# Fitting a minibinder to the helices and tail of SdhE

How does a small protein hold a surface where hydrophobic side chains lie among charges and exposed backbone? That is the problem posed by this site on SdhE, an FAD assembly factor from Alphaproteobacteria. Part of the site is helical and part is a C-terminal tail, and a binder has to cover its nonpolar groups while leaving the polar ones with water or a new partner.

Target sequence: MCFSSFQWKVTSMSDQGYNPHKDINLEDRRRRLLFRAWHRGIKELDLIFGNFVEANKDSFSNADCEWFEILFEEQDHEILGWVTKGIDVPEKFQGEMMDRLQKLDFMTLKAK

Starting binder, 63 residues: MSEEERERERIRRRLARDRERQRRLIRRYVGIPPEEVSDSMVAIYFTAFSNNPELYDEFERKA

The structures and binding effects described here are all computed predictions, and none is a laboratory measurement.

Helix 3 of the binder lies across the site. Its Met41 rests on the target's Lys43, Glu44 and Leu47, while its Ile44, Tyr45, Ala48 and Phe49 meet a strip formed by the target's Leu104, Met107 and Leu109. Helix 4 adds Leu55 against the same tail. Each mutant is made from, and compared with, the best design so far, called the template.

## The loop before helix 3 and the hydrophobic strip

What does one extra carbon do in the binder's loop, through Val30→Ile? It is expected to enhance affinity. Valine lies against target Leu47, whereas isoleucine lies against target Leu109. The binder's Tyr29 and Tyr45 give up their packing against that leucine, and its Glu36 gains a salt bridge to target Lys43. The benefit may come from the longer side chain or from the adjustments around it. This mutant becomes the template.

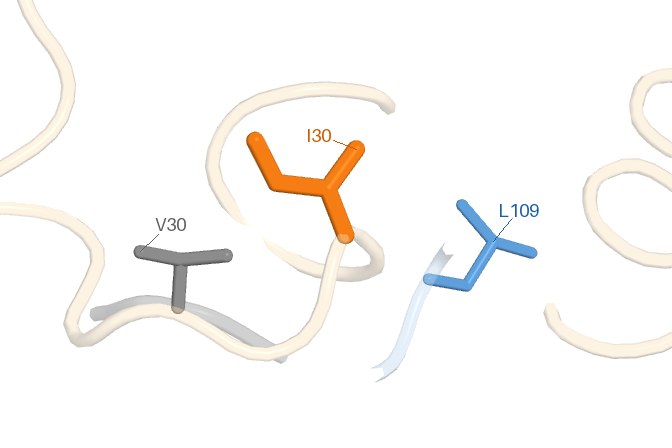
Val30→Ile beside target Leu109, with the old binder laid onto the new pose; the old side chain is gray, the new one orange and the target's residues blue. These views use one predicted model apiece and draw its polar contacts as dashes; a bond that most other predictions lack is treated as absent in the text.

How about Tyr29→Ile/Ile44→Val, one swap in the loop and one in helix 3? The pair is predicted to weaken binding greatly. Position 29 only grazes the target in either form. Binder Ile44, however, spans the target's Glu44, Ile48, Thr84, Leu104 and Met107, and valine keeps only Ile48. That shrunken reach is the likelier cause, although the swaps are not separated.

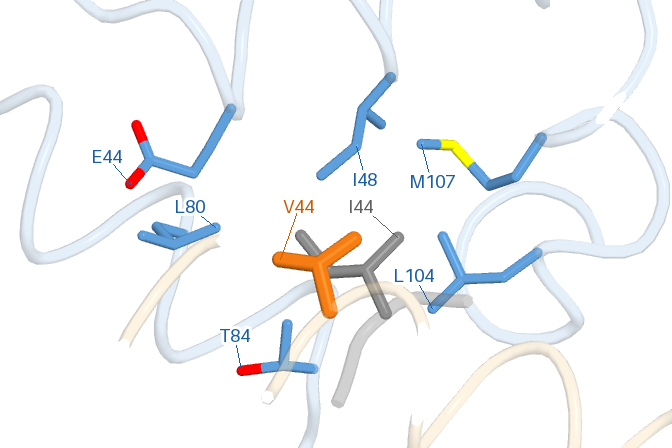
Ile44→Val among target Glu44, Ile48, Leu80, Thr84, Leu104 and Met107.

What happens when Leu55→Phe puts a ring on helix 4? This mutant is predicted to bind far worse. Phenylalanine touches target Met107, Thr108 and Leu109, just as leucine does. Nearby, though, binder Phe49 loses target Leu109 while binder Tyr29 picks it up. The broad, rigid ring may keep the tail from settling properly against the binder.

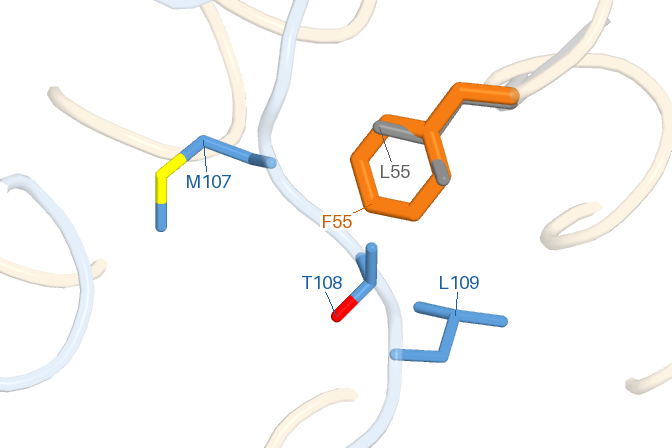
Leu55→Phe against target Met107, Thr108 and Leu109.

And a ring in the loop, with Ile30→Tyr? It is expected to reduce affinity. Tyrosine keeps the contact with target Leu109, adds target Leu47 and forms a hydrogen bond to the backbone of target Thr108. These contacts do not explain the result, a reminder that touching more of the target need not improve a design.

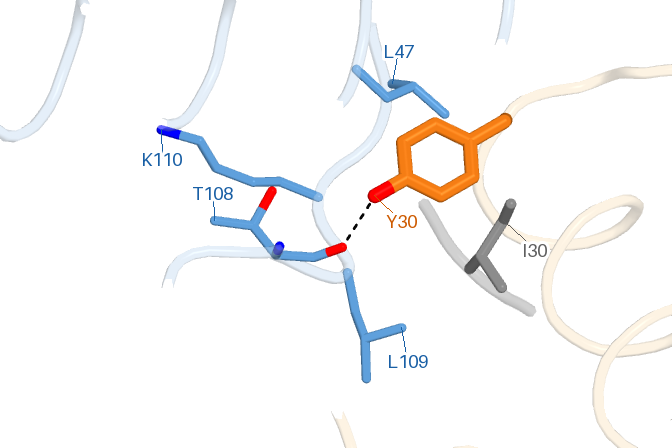
Ile30→Tyr near target Leu47, Thr108, Leu109 and Lys110, with the old binder laid onto the new pose.

## Helix 3 and its neighbours

What if helices 3 and 4 both gain bulk, through Ala48→Ile/Phe59→Trp? Binding is predicted to weaken sharply, and the binder can no longer be placed reliably on the target. In the template, Ala48 sits against target Leu104 and Met107, and Phe59 against target Leu109. Crowding at either position is plausible.

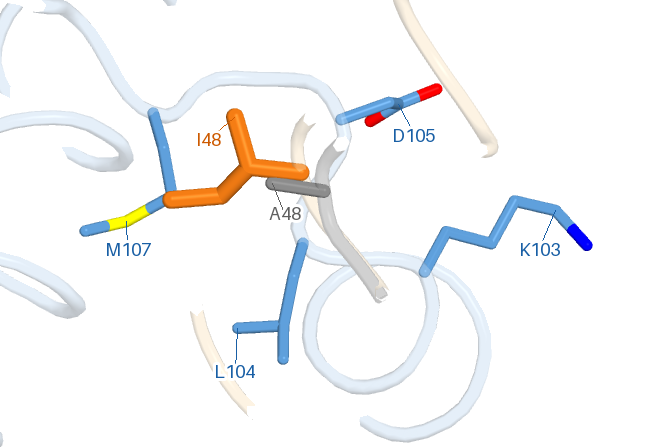
Ala48→Ile near target Lys103, Leu104, Asp105 and Met107, with the mutant laid onto the template's pose.

Suppose one side chain shrinks and another grows: how does Ile44→Ala/Leu55→Tyr fare? It is predicted to bind much worse, with no dependable arrangement of the complex. A methyl group is unlikely to bridge the target's helices and tail as binder Ile44 does. Tyrosine also puts a ring where phenylalanine was disfavored, so both swaps may contribute.

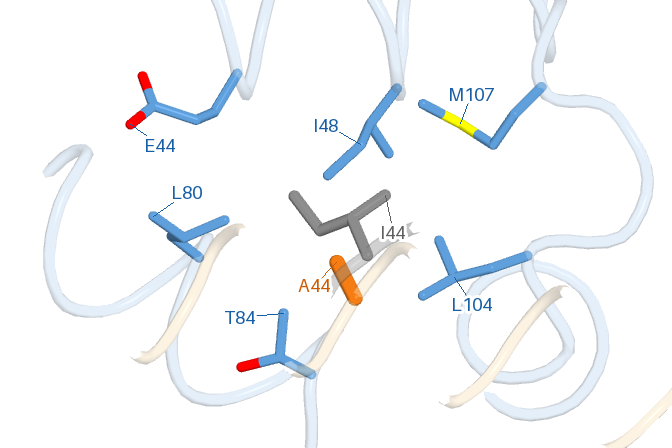
Ile44→Ala among target Glu44, Ile48, Leu80, Thr84, Leu104 and Met107.

What does Ala48→Val do on its own? It is expected to reduce affinity greatly, leaving the binder's position uncertain. Alanine's methyl group meets target Leu104 and Met107, and valine branches right beside the backbone. The likely reading is that helix 3 approaches the target too closely here to admit anything bigger. Valine's lower preference for helices may add to the cost.

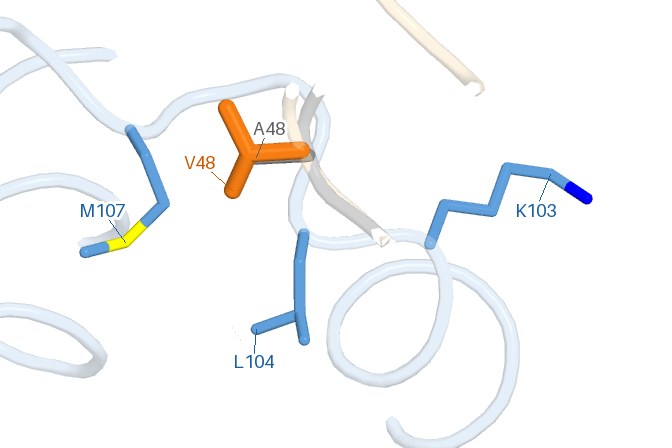
Ala48→Val near target Lys103, Leu104 and Met107, with the mutant laid onto the template's pose.

Where do two conservative swaps, Ile30→Leu/Ser40→Asn, leave the design? They are predicted to weaken binding. Where binder Ile30 rests against target Leu109, leucine only brushes target Leu47, Thr108 and Leu109. Early in helix 3, asparagine keeps serine's contact with target Glu44 and adds target Leu80. Looser packing in the loop may be responsible, but the asparagine cannot be excluded.

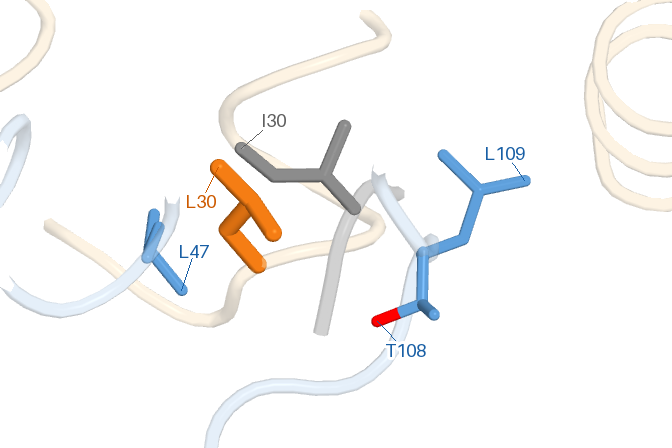
Ile30→Leu near target Leu47, Thr108 and Leu109, with the old binder laid onto the new pose.

What follows when Tyr45→Gln trades a ring on helix 3 for an amide? The mutant is predicted to bind far worse. Tyrosine lies on target Met107 and hydrogen-bonds to the backbone of target Thr108. Glutamine bonds to the backbone of Met107 instead and touches target Leu109, and the binder shifts. New hydrogen bonds appear elsewhere, but binder Ile44 loses target Met107, binder Leu55 loses target Leu109, and binder Asn52 loses its bond to target Asp105. Tyrosine seems to help keep the whole interface aligned.

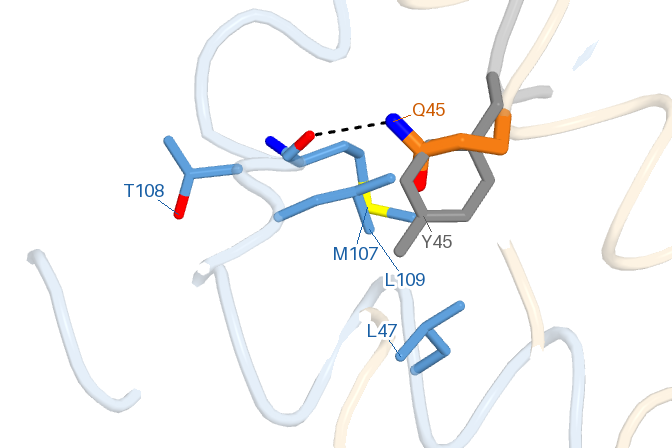
Tyr45→Gln with target Leu47, Met107, Thr108 and Leu109.

How does the loop between helices 3 and 4 respond to Asn52→Trp? This swap is expected to reduce affinity substantially. Tryptophan still touches target Asp105, but asparagine's hydrogen bond to that residue's backbone is gone. Despite gains elsewhere, including binder Lys62 against target Leu109, the binder's Phe49 and Leu55 both release that leucine, and its Ile44 releases target Thr84. The small amide probably pins the tail where the hydrophobic residues can reach it.

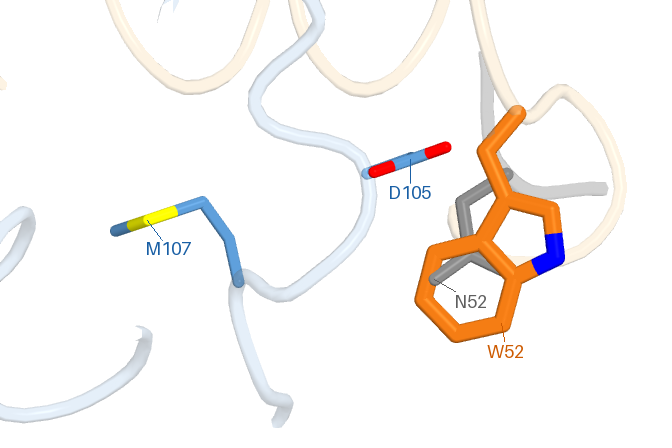
Asn52→Trp beside target Asp105 and Met107.

## Helix 2 and the central packing

What comes of Arg23→Ala/Ile26→Leu, at helix 2 positions that have no stable contact with the target? The pair is predicted to strengthen binding. Ala23 makes no lasting contact either, and Leu26 just grazes target Leu109. The clearer changes lie elsewhere: binder Tyr29 forms a backbone-to-backbone hydrogen bond with target Lys110, and binder Tyr45 now lies against target Thr108 and Leu109 as well. This suggests that the tail is seated better through an indirect effect, which cannot be assigned to either swap alone. Both are carried into the new template, alongside Ile30.

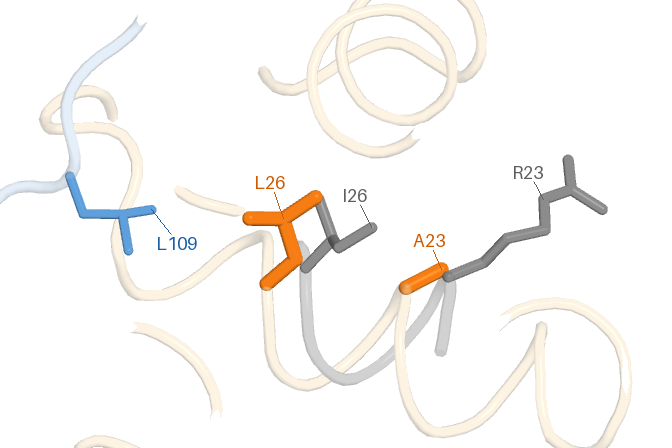
Arg23→Ala/Ile26→Leu with target Leu109.

Back on helix 3, what is the effect of Ile44→Val/Thr47→Lys? This mutant is predicted to bind worse. Valine again keeps only target Ile48 out of isoleucine's broad patch. Lysine retains threonine's contact with target Leu104 and also reaches target Thr84, hydrogen-bonding to its backbone. It may offset some of the lost packing, but the earlier Val44 mutant had a different template and a different second swap, so the comparison is loose.

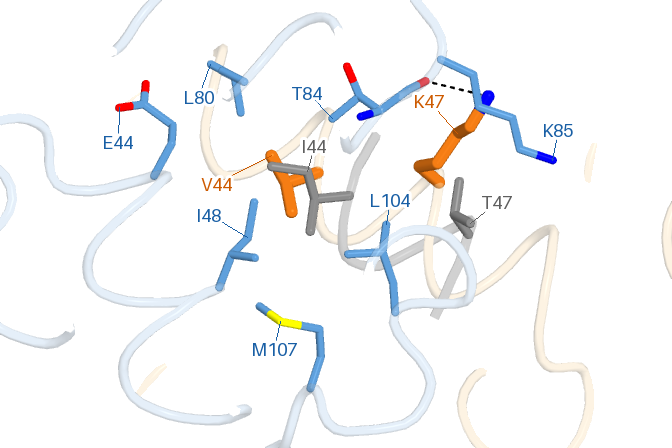
Ile44→Val/Thr47→Lys among target residues including Glu44, Ile48, Thr84, Leu104 and Met107.

What about removing a hydroxyl and adding a large ring nearby, as in Tyr45→Phe/Thr47→Trp? Together they are expected to reduce affinity severely, and no trustworthy pose emerges. Phenylalanine lacks tyrosine's means of hydrogen-bonding to the backbone of target Thr108, and tryptophan may be too large for threonine's place beside target Leu104. Either could account for the result.

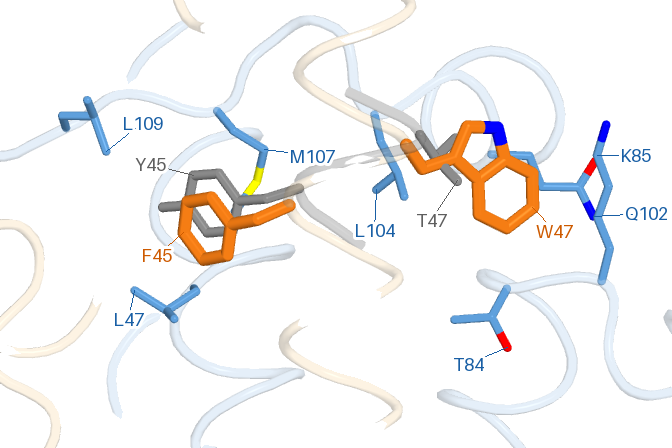
Tyr45→Phe/Thr47→Trp with target residues including Leu47, Thr84, Leu104, Met107 and Leu109.

## Around the target's tail

How does the tail receive a charge and a ring, from Phe49→Lys/Leu55→Phe? Binding is predicted to weaken greatly, and the complex is too uncertain for new contacts to be read. Both original side chains help cover target Leu109. Lysine brings a charge to that nonpolar spot, but Phe55 alone was costly in the earlier template, so lysine's share is unknown.

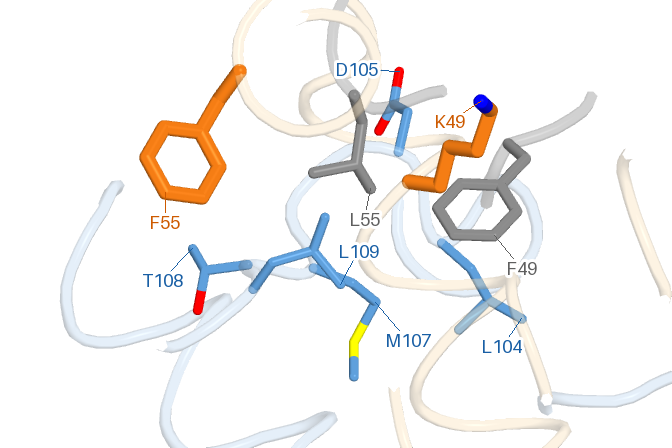
Phe49→Lys/Leu55→Phe near target Leu104, Asp105, Met107, Thr108 and Leu109, with the mutant laid onto the template's pose.

And Ala48→Tyr/Leu55→Ile, at two positions that share target Met107? This mutant is predicted to bind far worse, again without a reliable placement. Tyrosine greatly exceeds the size of binder Ala48, which fits the crowding inferred from valine. The altered branching at position 55 may contribute too.

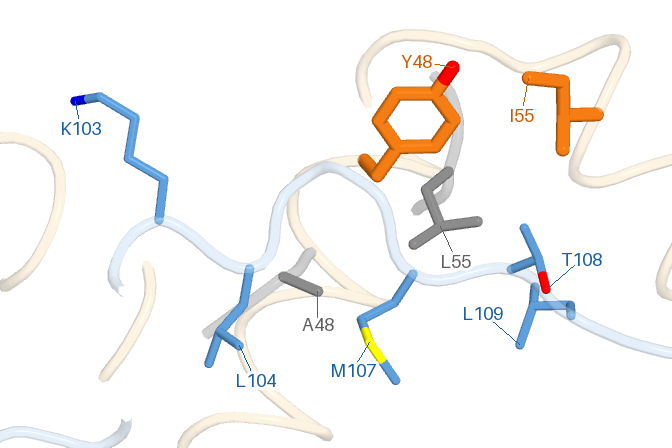
Ala48→Tyr/Leu55→Ile near target Lys103, Leu104, Met107, Thr108 and Leu109, with the mutant laid onto the template's pose.

With helix 2 changed, what does the reverse swap Ile30→Val do? It is expected to reduce affinity. In this template, isoleucine only skims target Leu47 and Lys110, and valine skims just Lys110. Such faint contacts explain little, yet isoleucine is preferred to valine in both backgrounds.

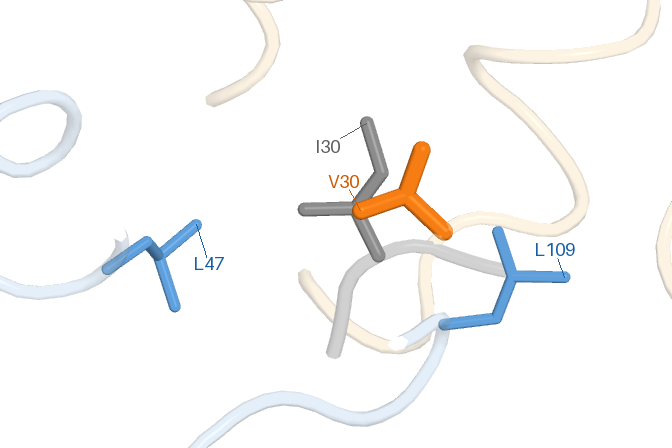
Ile30→Val near target Leu47 and Leu109.

What happens when Leu55→Ile alone moves a methyl branch? It is predicted to weaken binding. Leucine lies along target Met107, Thr108 and Leu109, whereas isoleucine meets target Asp105 instead. Among the changes elsewhere, binder Tyr45 stops packing against target Thr108, and binder Ile32 leaves target Lys43. Since leucine and isoleucine are the same size, shape appears to be what matters.

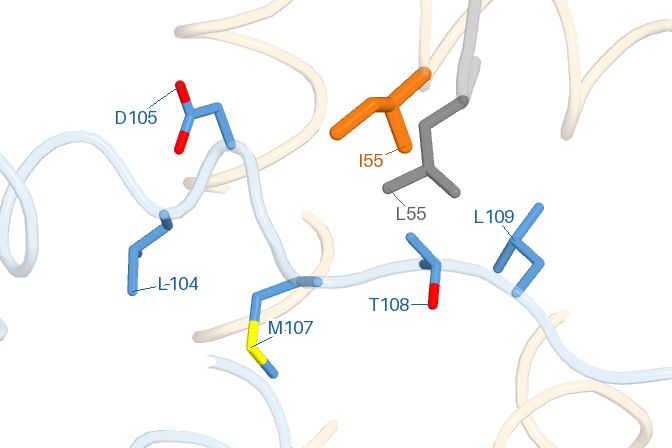
Leu55→Ile with target Leu104, Asp105, Met107, Thr108 and Leu109.

How does a hydroxyl on a short side chain perform, in Tyr45→Ser? The mutant is predicted to bind much worse, and its position on the target is unresolved. Serine is probably too short to cover target Met107, Thr108 and Leu109, or to carry its hydroxyl out to the tail's backbone.

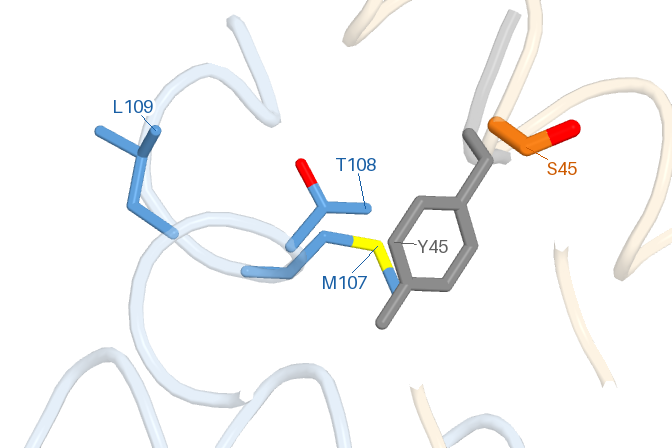
Tyr45→Ser beside target Met107, Thr108 and Leu109.

What do a positive charge and a bigger ring bring to helix 3, in Met41→Arg/Tyr45→Trp? They are expected to reduce affinity greatly. Arginine forms a salt bridge with target Glu44 but gives up methionine's contacts with target Lys43 and Leu47. Tryptophan still covers the tail and reaches target Leu47, but it hydrogen-bonds to target Glu44 in place of the Thr108 backbone. The hydrogen bonds from binder Ser38 to target Glu44 and from binder Tyr29 to target Lys110 also disappear. The new polar pairs apparently fail to repay what they displace, though neither swap is tested alone.

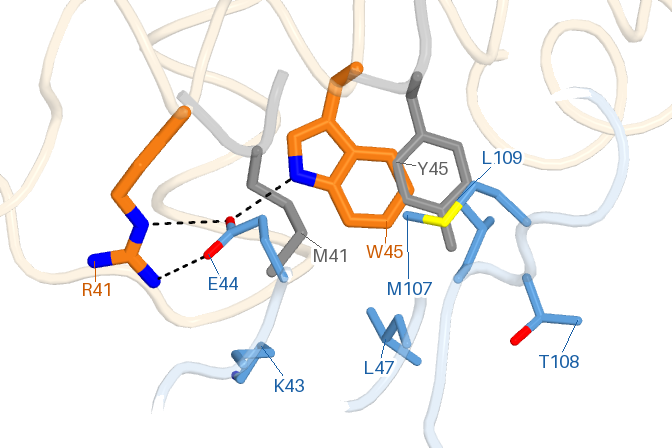
Met41→Arg/Tyr45→Trp with target Lys43, Glu44, Leu47, Met107, Thr108 and Leu109.

## The whole interface

The best design in the series carries Arg23→Ala/Ile26→Leu/Val30→Ile. It is predicted to bind far better than the starting binder, and its interface is modelled with confidence.

Final binder: MSEEERERERIRRRLARDRERQARLLRRYIGIPPEEVSDSMVAIYFTAFSNNPELYDEFERKA

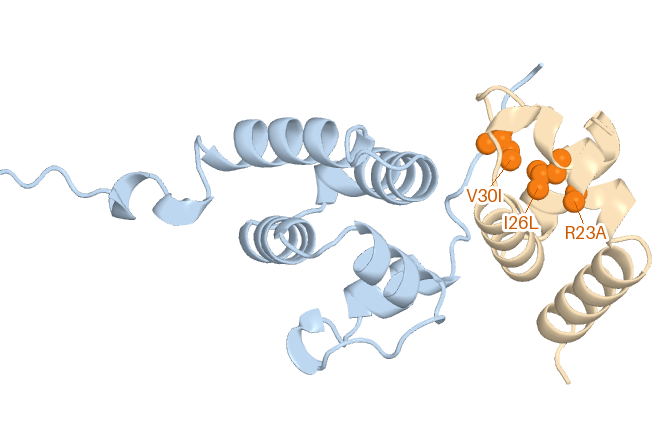
The whole final complex, with the target pale blue, the binder pale orange and the side chains that differ from the start as orange spheres.

So what does SdhE want from a binder? The predictions favor a closely fitted hydrophobic face. On the binder, that means Ile44 to bridge the target's helices and tail, a small alanine at 48, and leucine's particular shape at 55. At 45 they favor tyrosine, which both covers the tail and bonds to its backbone. Binder Met41 and Phe49 extend this face, although neither is varied alone.

Around it, the predictions favor keeping hydrogen bonds to the target's backbone, notably from the small amide of binder Asn52. At the edge they prefer isoleucine at binder position 30, and Ala23 with Leu26 as a pair.

They argue against enlarging binder position 48, shortening 44, putting rings at 52 or 55, or replacing Tyr45. An added salt bridge or hydrogen bond is no guarantee of better predicted binding. In this series, the favored swaps adjust the edge of the site and leave the central side chains as they are.